# Editing a minibinder against a Streptomyces RICIN domain-containing protein

The binder covers a patch of aromatic and aliphatic side chains, edged by polar and charged groups, on a RICIN domain-containing protein from Streptomyces. It is a 73-residue minibinder with four strands and a helix. Every structure and binding outcome here is computed, and none is measured.

Target sequence: MRIATSKSRLLATVAAGSALTFVLSGTAHADRPDVYVQQLATGHCLTFNNGGMYAGSCNNGLANSFYEKELGNDYVQYVYNGQGNTCLGMNSSNDDTVGAWPCDAGYESIWWRDRRSGGIGAKLWNQFSMIANRADQCLDAGPDGRLVTAGCNDGGYQRWSARNR

Starting binder: DSISIVFGAVIHRKNDKGNDFVIATILKDSDDGKYEVNVLAKKDGKITTKQIITDDKDEALEIAEELIEEFAE

The two are predicted to dock like this:
């Protein structure tokens, strides 16, 4: 449903008396209220402790507990369950630093879940870092667990799975 | 990585309910040649998302521009 001259392609189709828009939507996903968010390469989980977020042990109880909030079309937020208004997000004063961010403050805590690498896990594109860098920027952490955004790749350090707790 | 950003735009606006925004991106997948138009908008506290796939870059650009206008008021 994208056929038309370039000037009139989408709107002519939609405006022909019926709003027929072809949207290649993925599956609709329900929120998951209590997940681990686990890194493929290390098995580490997102952790909030002592005011900071990092990738660490998955045996940390509430510190590993996140609410996966679906915003549609693989846009998501990861909300820490242990205190209010605390999301996994990009610190807007430092494009490389990821940590706790207010969930309702801009798009620093909005991620796009990119599943096209195949295999286990998805890349998480940070919307703020992408715009600021004019480039793909994915959630990443080395073995020390320090969270950053970095140019997206298909490696296991950038592949994350939400798993019911 | 087969995915590249072809287009990106963000519009911010302030209203009495906080900060609104519209982000539109076009991604190209070099493996299948398709363009993916992604829109993320926040208006009056409500998040709206759209995703539209097309084989035609000019159509993708038109879609992105029209969706930006729709959500940016």
């Amino acid at each position: 449903m994208r056929i038309a001259t370039s000037k009139s392609r989408l709107l002519a189709t939609v405006a022909a008396g019926s709003a027929l828009t072809f949207v290649l939507s993925g599956t609709a996903h329900a929120d998951r209220p209590d997940v681990y968010v686990q890194q493929l390469a290390t098995g580490h989980c997102l952790t909030f402790n002592n005011g900071g977020m990092y990738a660490g042990s998955c045996n940390n109880g509430l510190a590993n507990s996140f609410y996966e909030k679906e915003l549609g079309n693989d846009y998501v937020q990861y909300v820490y369950n242990g205190q209010g208004n605390t999301c996994l997000g990009m610190n807007s004063s430092n494009d490389d630093t990821v940590g706790a961010w207010p969930c309702d403050a801009g798009y620093e805590s909005i991620w796009w879940r990119d599943r096209r690498s195949g295999g286990i896990g998805a890349k998480l594109w940070n919307q703020f870092s992408m715009i600021a860098n004019r480039a793909d920027q994915c959630l990443d952490a080395g073995p020390d667990g320090r969270l950053v955004t970095a140019g997206c790749n298909d490696g296991g350090y950038q592949r994350w799975s939400a798993r019911n707790r | 990585d087969s995915i590249s950003i072809v287009f990106g735009a963000v519009i911010h606006r302030k209203n009495d309910k906080g900060n609104d925004f519209v982000i539109a991106t076009i991604l190209k997948d070099s493996d299948d040649g398709k363009y993916e138009v992604n829109v993320l908008a926040k208006k009056d506290g409500k998040i709206t998302t759209k995703q539209i796939i097309t084989d035609d870059k000019d159509e993708a650009l038109e879609i992105a521009e029209e969706l930006i206008e729709e959500f940016a008021e």

Each variant edits the binder and is compared with the baseline, the best design so far.

## I23→F/E59→Y

Does I23→F/E59→Y weaken the interaction with the target?

Prediction: Yes, greatly. Binder I23, on strand 2, rests against target Y107 and I131, while helix residue E59 has no stable contact. The variant yields no reliable pose. Phenylalanine may crowd the space that isoleucine fills, though the two edits are not separated.

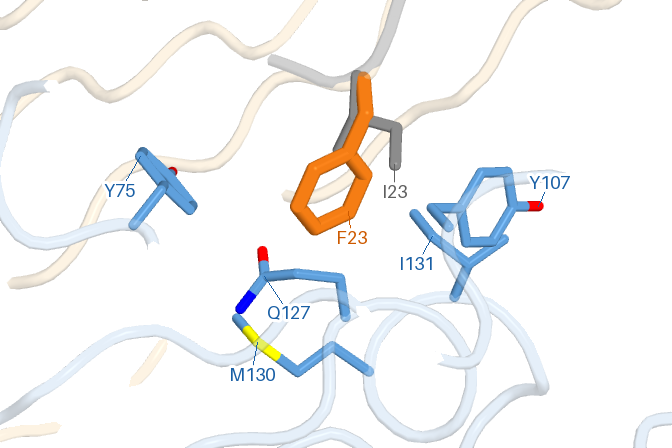
I23→F near target Y107 and I131, with the old side chain gray, the new one orange and target residues blue. In every panel, a dashed line is a polar contact in that particular model; some don't hold up in repeat predictions, and the text doesn't count them.

## K42→A/E62→R

How does K42→A/E62→R alter the way the binder recognises the target?

Prediction: Recognition worsens. Alanine cannot make the hydrogen bond from strand 3's K42 to the backbone of target D104. On the helix, E62 lies against target K7, but arginine loses that contact, plausibly through charge repulsion.

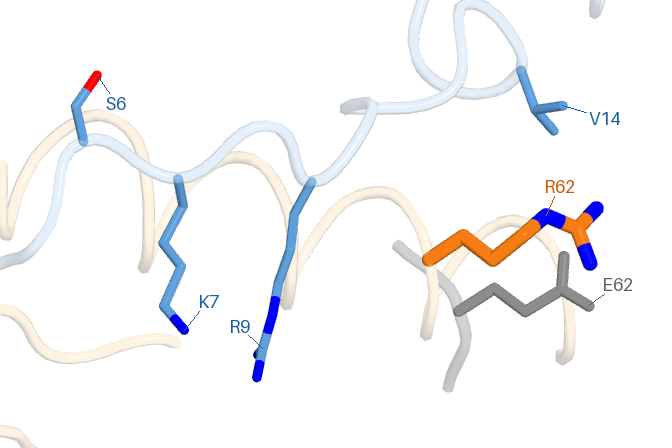
E62→R near target K7 and R9.

## L27→I/I63→T

Is the L27→I/I63→T variant a tighter or a looser binder than the baseline?

Prediction: Much looser. On strand 2, L27 spans target W112 and W125, whereas isoleucine, which branches nearer the backbone, reaches only W112. The binder shifts and loses contacts with target N73 and A135. Helix position 63 has no lasting contact either way, making position 27 the likelier cause.

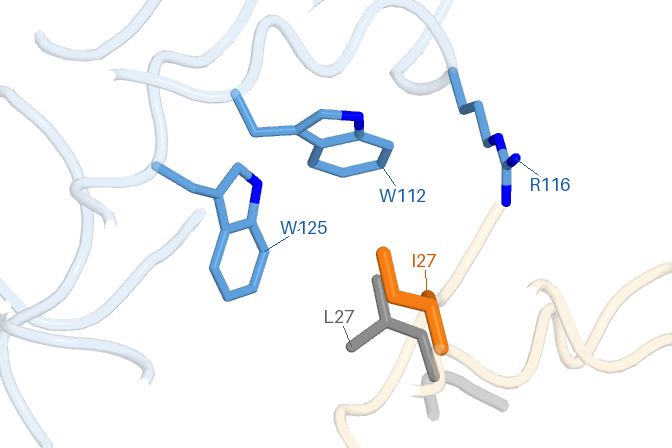
L27→I near target W112 and W125.

## T25→F/E73→Q

How does the T25→F/E73→Q variant bind compared with the baseline?

Prediction: It binds more tightly. Strand 2's small T25 touches only target M130, while phenylalanine also reaches Y75, W112 and W125. The ring probably fills an underused hydrophobic hollow, since the binder's terminal residue 73 stays clear of the target. This variant becomes the baseline.

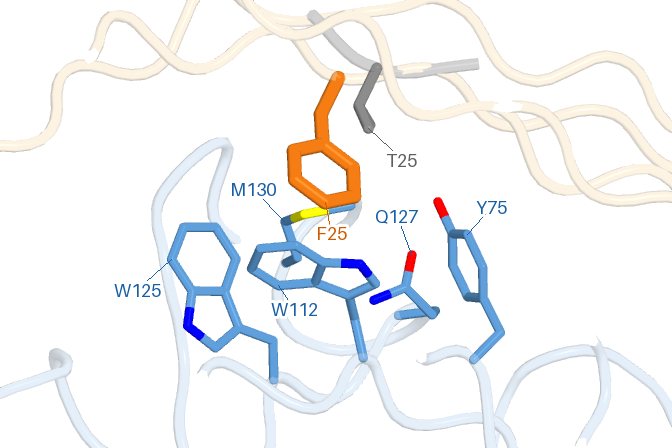
T25→F among target Y75, W112, W125 and M130.

## F21→I/E62→S

Does F21→I/E62→S weaken the interaction?

Prediction: Yes, sharply. Strand 2's F21 covers target G106 and Y107, but isoleucine keeps only G106. Serine gives up the salt bridge that E62 now makes with target R9, and binder F25 slips off target W125. Lost aromatic contact and lost charge pairing may both contribute.

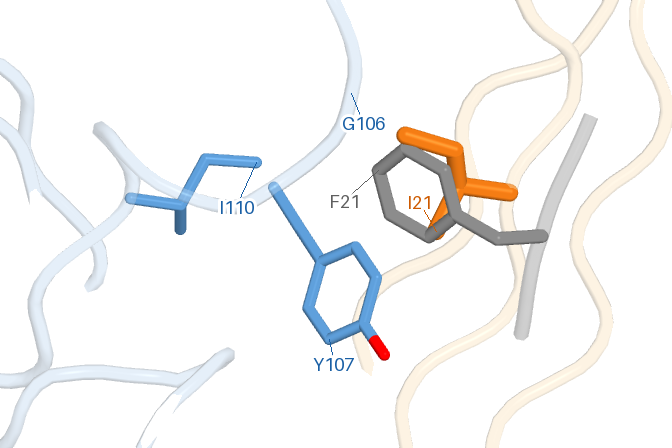
F21→I near target G106 and Y107.

## F7→M/I63→R

How does F7→M/I63→R alter recognition?

Prediction: Recognition is about the same. Strand 1's F7 only grazes target I131, and I63 now leans on target L10. Neither replacement holds a contact, suggesting that both originals contribute little. The baseline stays.

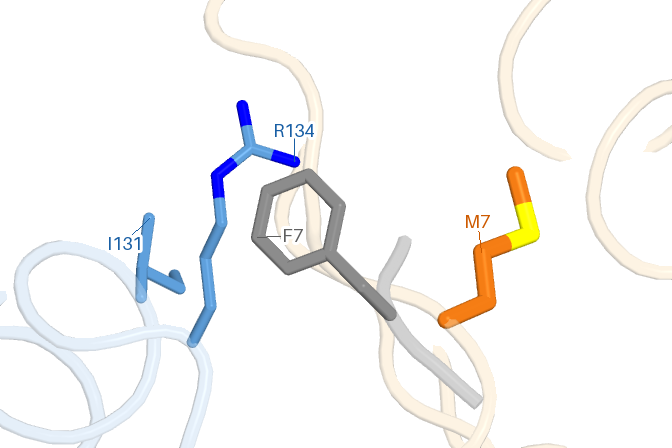
F7→M near target I131 and R134.

## I47→Y/I53→V

Is the I47→Y/I53→V variant tighter or looser?

Prediction: Neither; affinity roughly matches the baseline. On strand 4, tyrosine keeps I47's contact with target L71 and adds I110, while position 53 stays marginal. Binder L40 loses target I110 and Q127, so gains and losses may cancel.

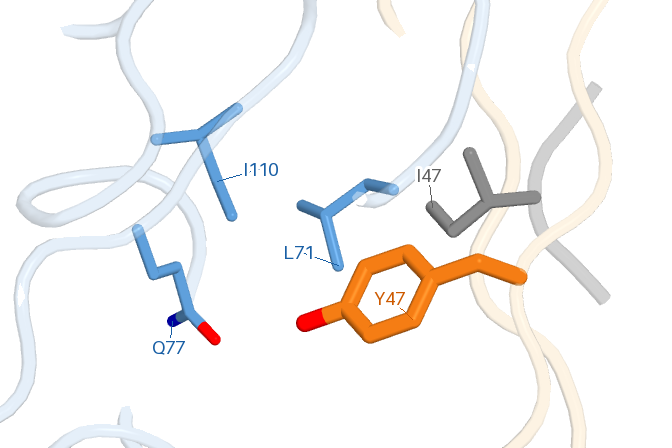
I47→Y near target L71 and I110.

## E59→D/I63→V

How does the E59→D/I63→V variant bind compared with the baseline?

Prediction: It binds about as well. Shortening these helix side chains removes E59's faint touch on target T13 and I63's contact with target L10. Both contacts appear dispensable.

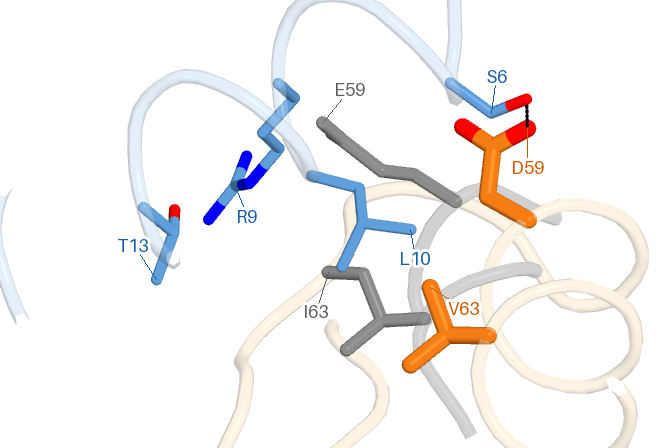
E59→D/I63→V near target L10 and T13.

## H12→F/E66→Y

Does H12→F/E66→Y weaken the interaction?

Prediction: Yes, severely. On strand 1, phenylalanine retains H12's contact with target Y107 and adds I131, but on the helix, tyrosine loses E66's contact with target K7. Binder F25 and L27 both leave target W125, so a local gain may come at the expense of the central fit.

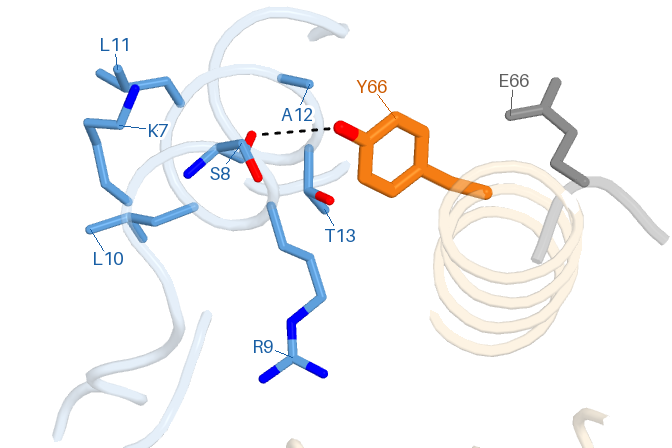
E66→Y near target K7, R9 and L10.

## I3→L/E36→M

How does I3→L/E36→M alter recognition?

Prediction: Recognition improves. On strand 1, leucine extends I3's contact with target R116 to W112 and W125. On strand 3, methionine trades E36's salt bridge with R116 for packing against both R116 and W112. Binder D32 now pairs with that arginine. Better coverage of the tryptophans with the charge still satisfied may explain the gain, and both edits enter the baseline.

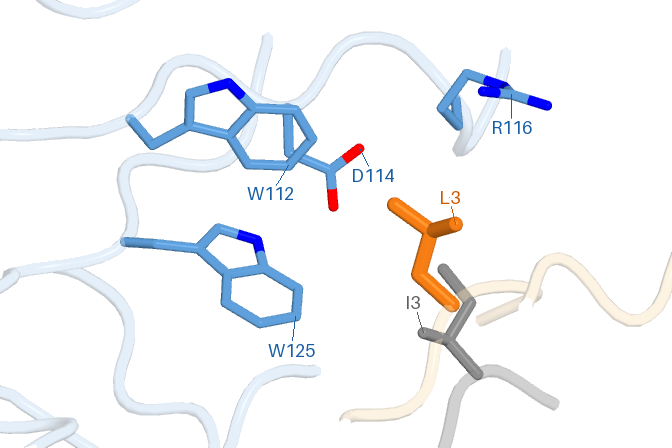
I3→L near target W112, R116 and W125.

## L27→M/K50→H

Is the L27→M/K50→H variant tighter or looser?

Prediction: Neither; affinity is comparable. Flexible methionine spans target W112 and W125 as leucine does, supporting the idea that position 27 should reach both rings. Strand 4's position 50 merely brushes target N73 before and after. The baseline stays.

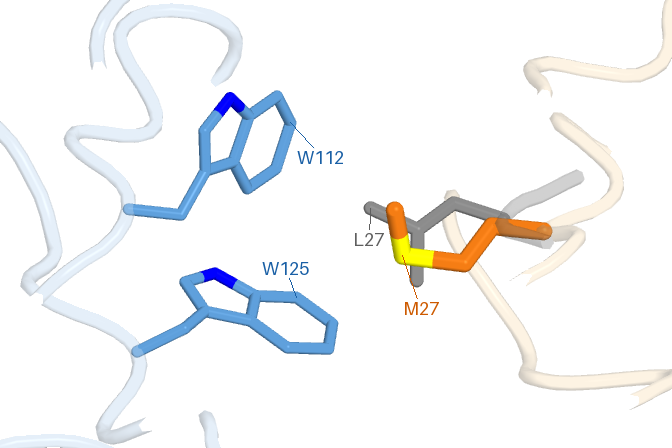
L27→M beside target W112 and W125.

## F21→H/F25→M

How does the F21→H/F25→M variant bind compared with the baseline?

Prediction: It binds far more weakly. The smaller, more polar histidine keeps target Y107 but loses G106. F25 now sits against target M130 and I131, and methionine exchanges I131 for W112. Binder I5 also loses target A135 and D136. The two phenyl rings may help seat the sheet, though their shares are unknown.

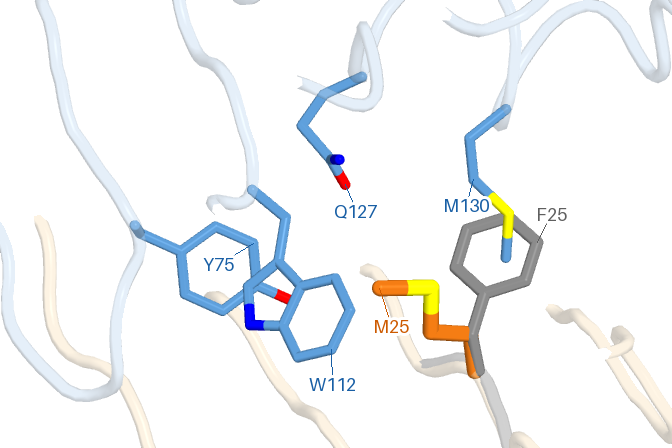
F25→M near target W112 and M130, with the old binder superimposed on the new pose.

## I47→F/I53→Y

Does I47→F/I53→Y weaken the interaction?

Prediction: Yes, it does. Like the earlier tyrosine, phenylalanine at 47 adds target I110 to L71. Position 53 only trades a slight touch on target F22 for one on R116. The shifted binder loses hydrogen bonds from D1 to target D154 and from T49 to target L71, which may outweigh the extra packing.

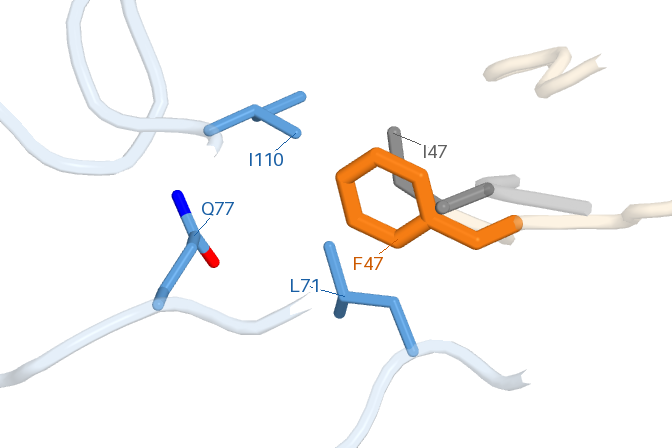
I47→F near target L71 and I110.

## V39→I/L40→Q

How does V39→I/L40→Q alter recognition?

Prediction: Recognition worsens greatly, and no dependable pose emerges. On strand 3, V39 scarcely meets target Y75, whereas L40 nestles against Y75 and I110. Putting a polar amide in that nonpolar site is the likelier problem.

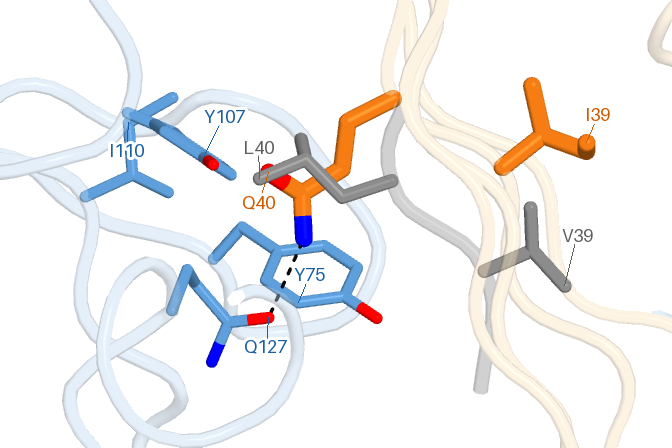
V39→I/L40→Q near target Y75 and I110.

## N38→P/E59→R

Is the N38→P/E59→R variant tighter or looser?

Prediction: Looser. Proline keeps N38's contacts with target Y75 and W112, and position 59 stays at the fringe near target T21. The contacts do not explain the loss, but proline lacks a backbone NH and may disturb strand 3.

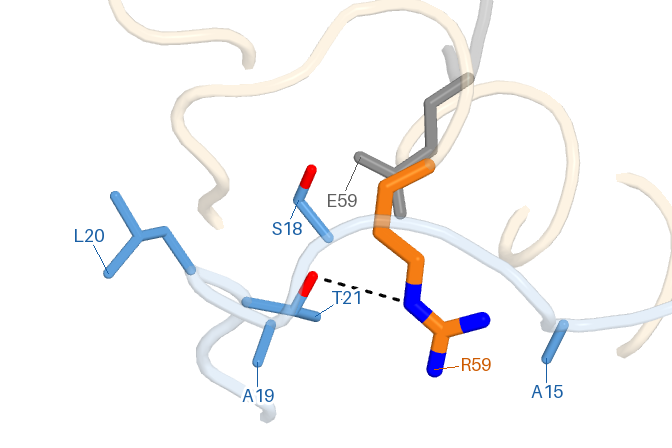
E59→R near target A15, L20 and T21.

## K50→Q/E59→Y

How does the K50→Q/E59→Y variant bind compared with the baseline?

Prediction: It binds more weakly. Position 50 still skims target N73. Tyrosine replaces E59's faint contacts with target L20 and T21 by packing against F22, as binder I52 now does too. These added contacts leave the decline unexplained.

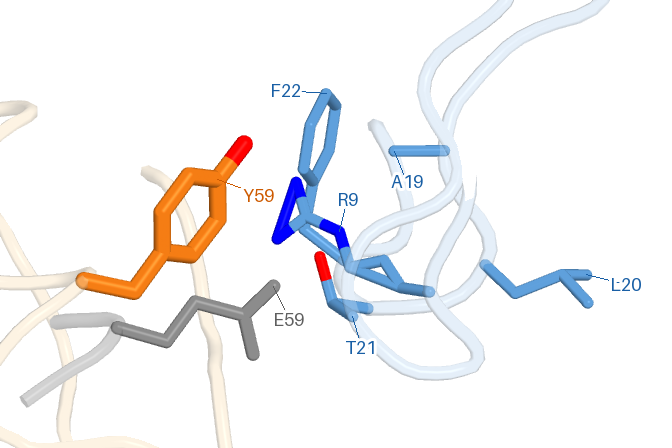
E59→Y near target L20, T21 and F22.

## The resulting design

The best design carries I3→L/T25→F/E36→M/E73→Q. Its interface is modelled with confidence, and it is predicted to bind better than the start.

Final binder: DSLSIVFGAVIHRKNDKGNDFVIAFILKDSDDGKYMVNVLAKKDGKITTKQIITDDKDEALEIAEELIEEFAQ

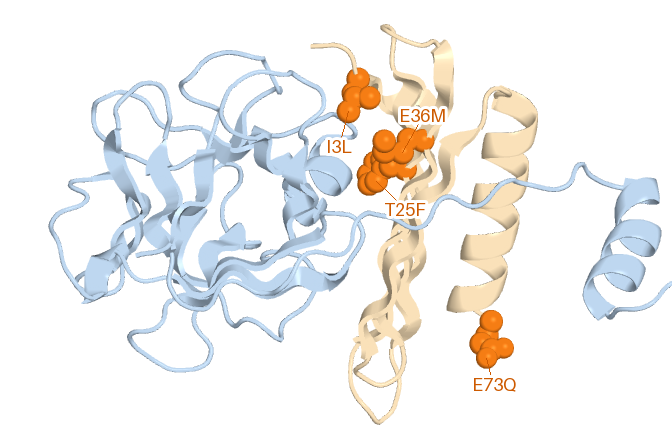
The final complex, with the target pale blue, the binder pale orange and the changed side chains as orange spheres.

## What this target wants

The predictions favor a hydrophobic sheet face. Around target W112 and W125, they favor leucine at binder position 3, methionine at 36, and leucine or methionine at 27. They also favor F25 by target M130 and I131, F21 and I23 over target Y107, and L40 against target Y75 and I110. Most of this evidence comes from paired edits, so individual roles remain inferences.

At the rim, the favored design pairs acidic D29 and D32 with target R116, and keeps hydrogen bonds from H12, K42 and T49 to target Y107, D104 and N73, respectively. Binder positions 7 and 63 appear tolerant.

The predictions disfavor variants with isoleucine at 27, a ring at 23, a polar residue at 40, proline at 38, or replacements for F21, E62 or E66. Extra contacts at the edge bring no predicted gain in these variants, whereas both improvements add packing around the target's tryptophans.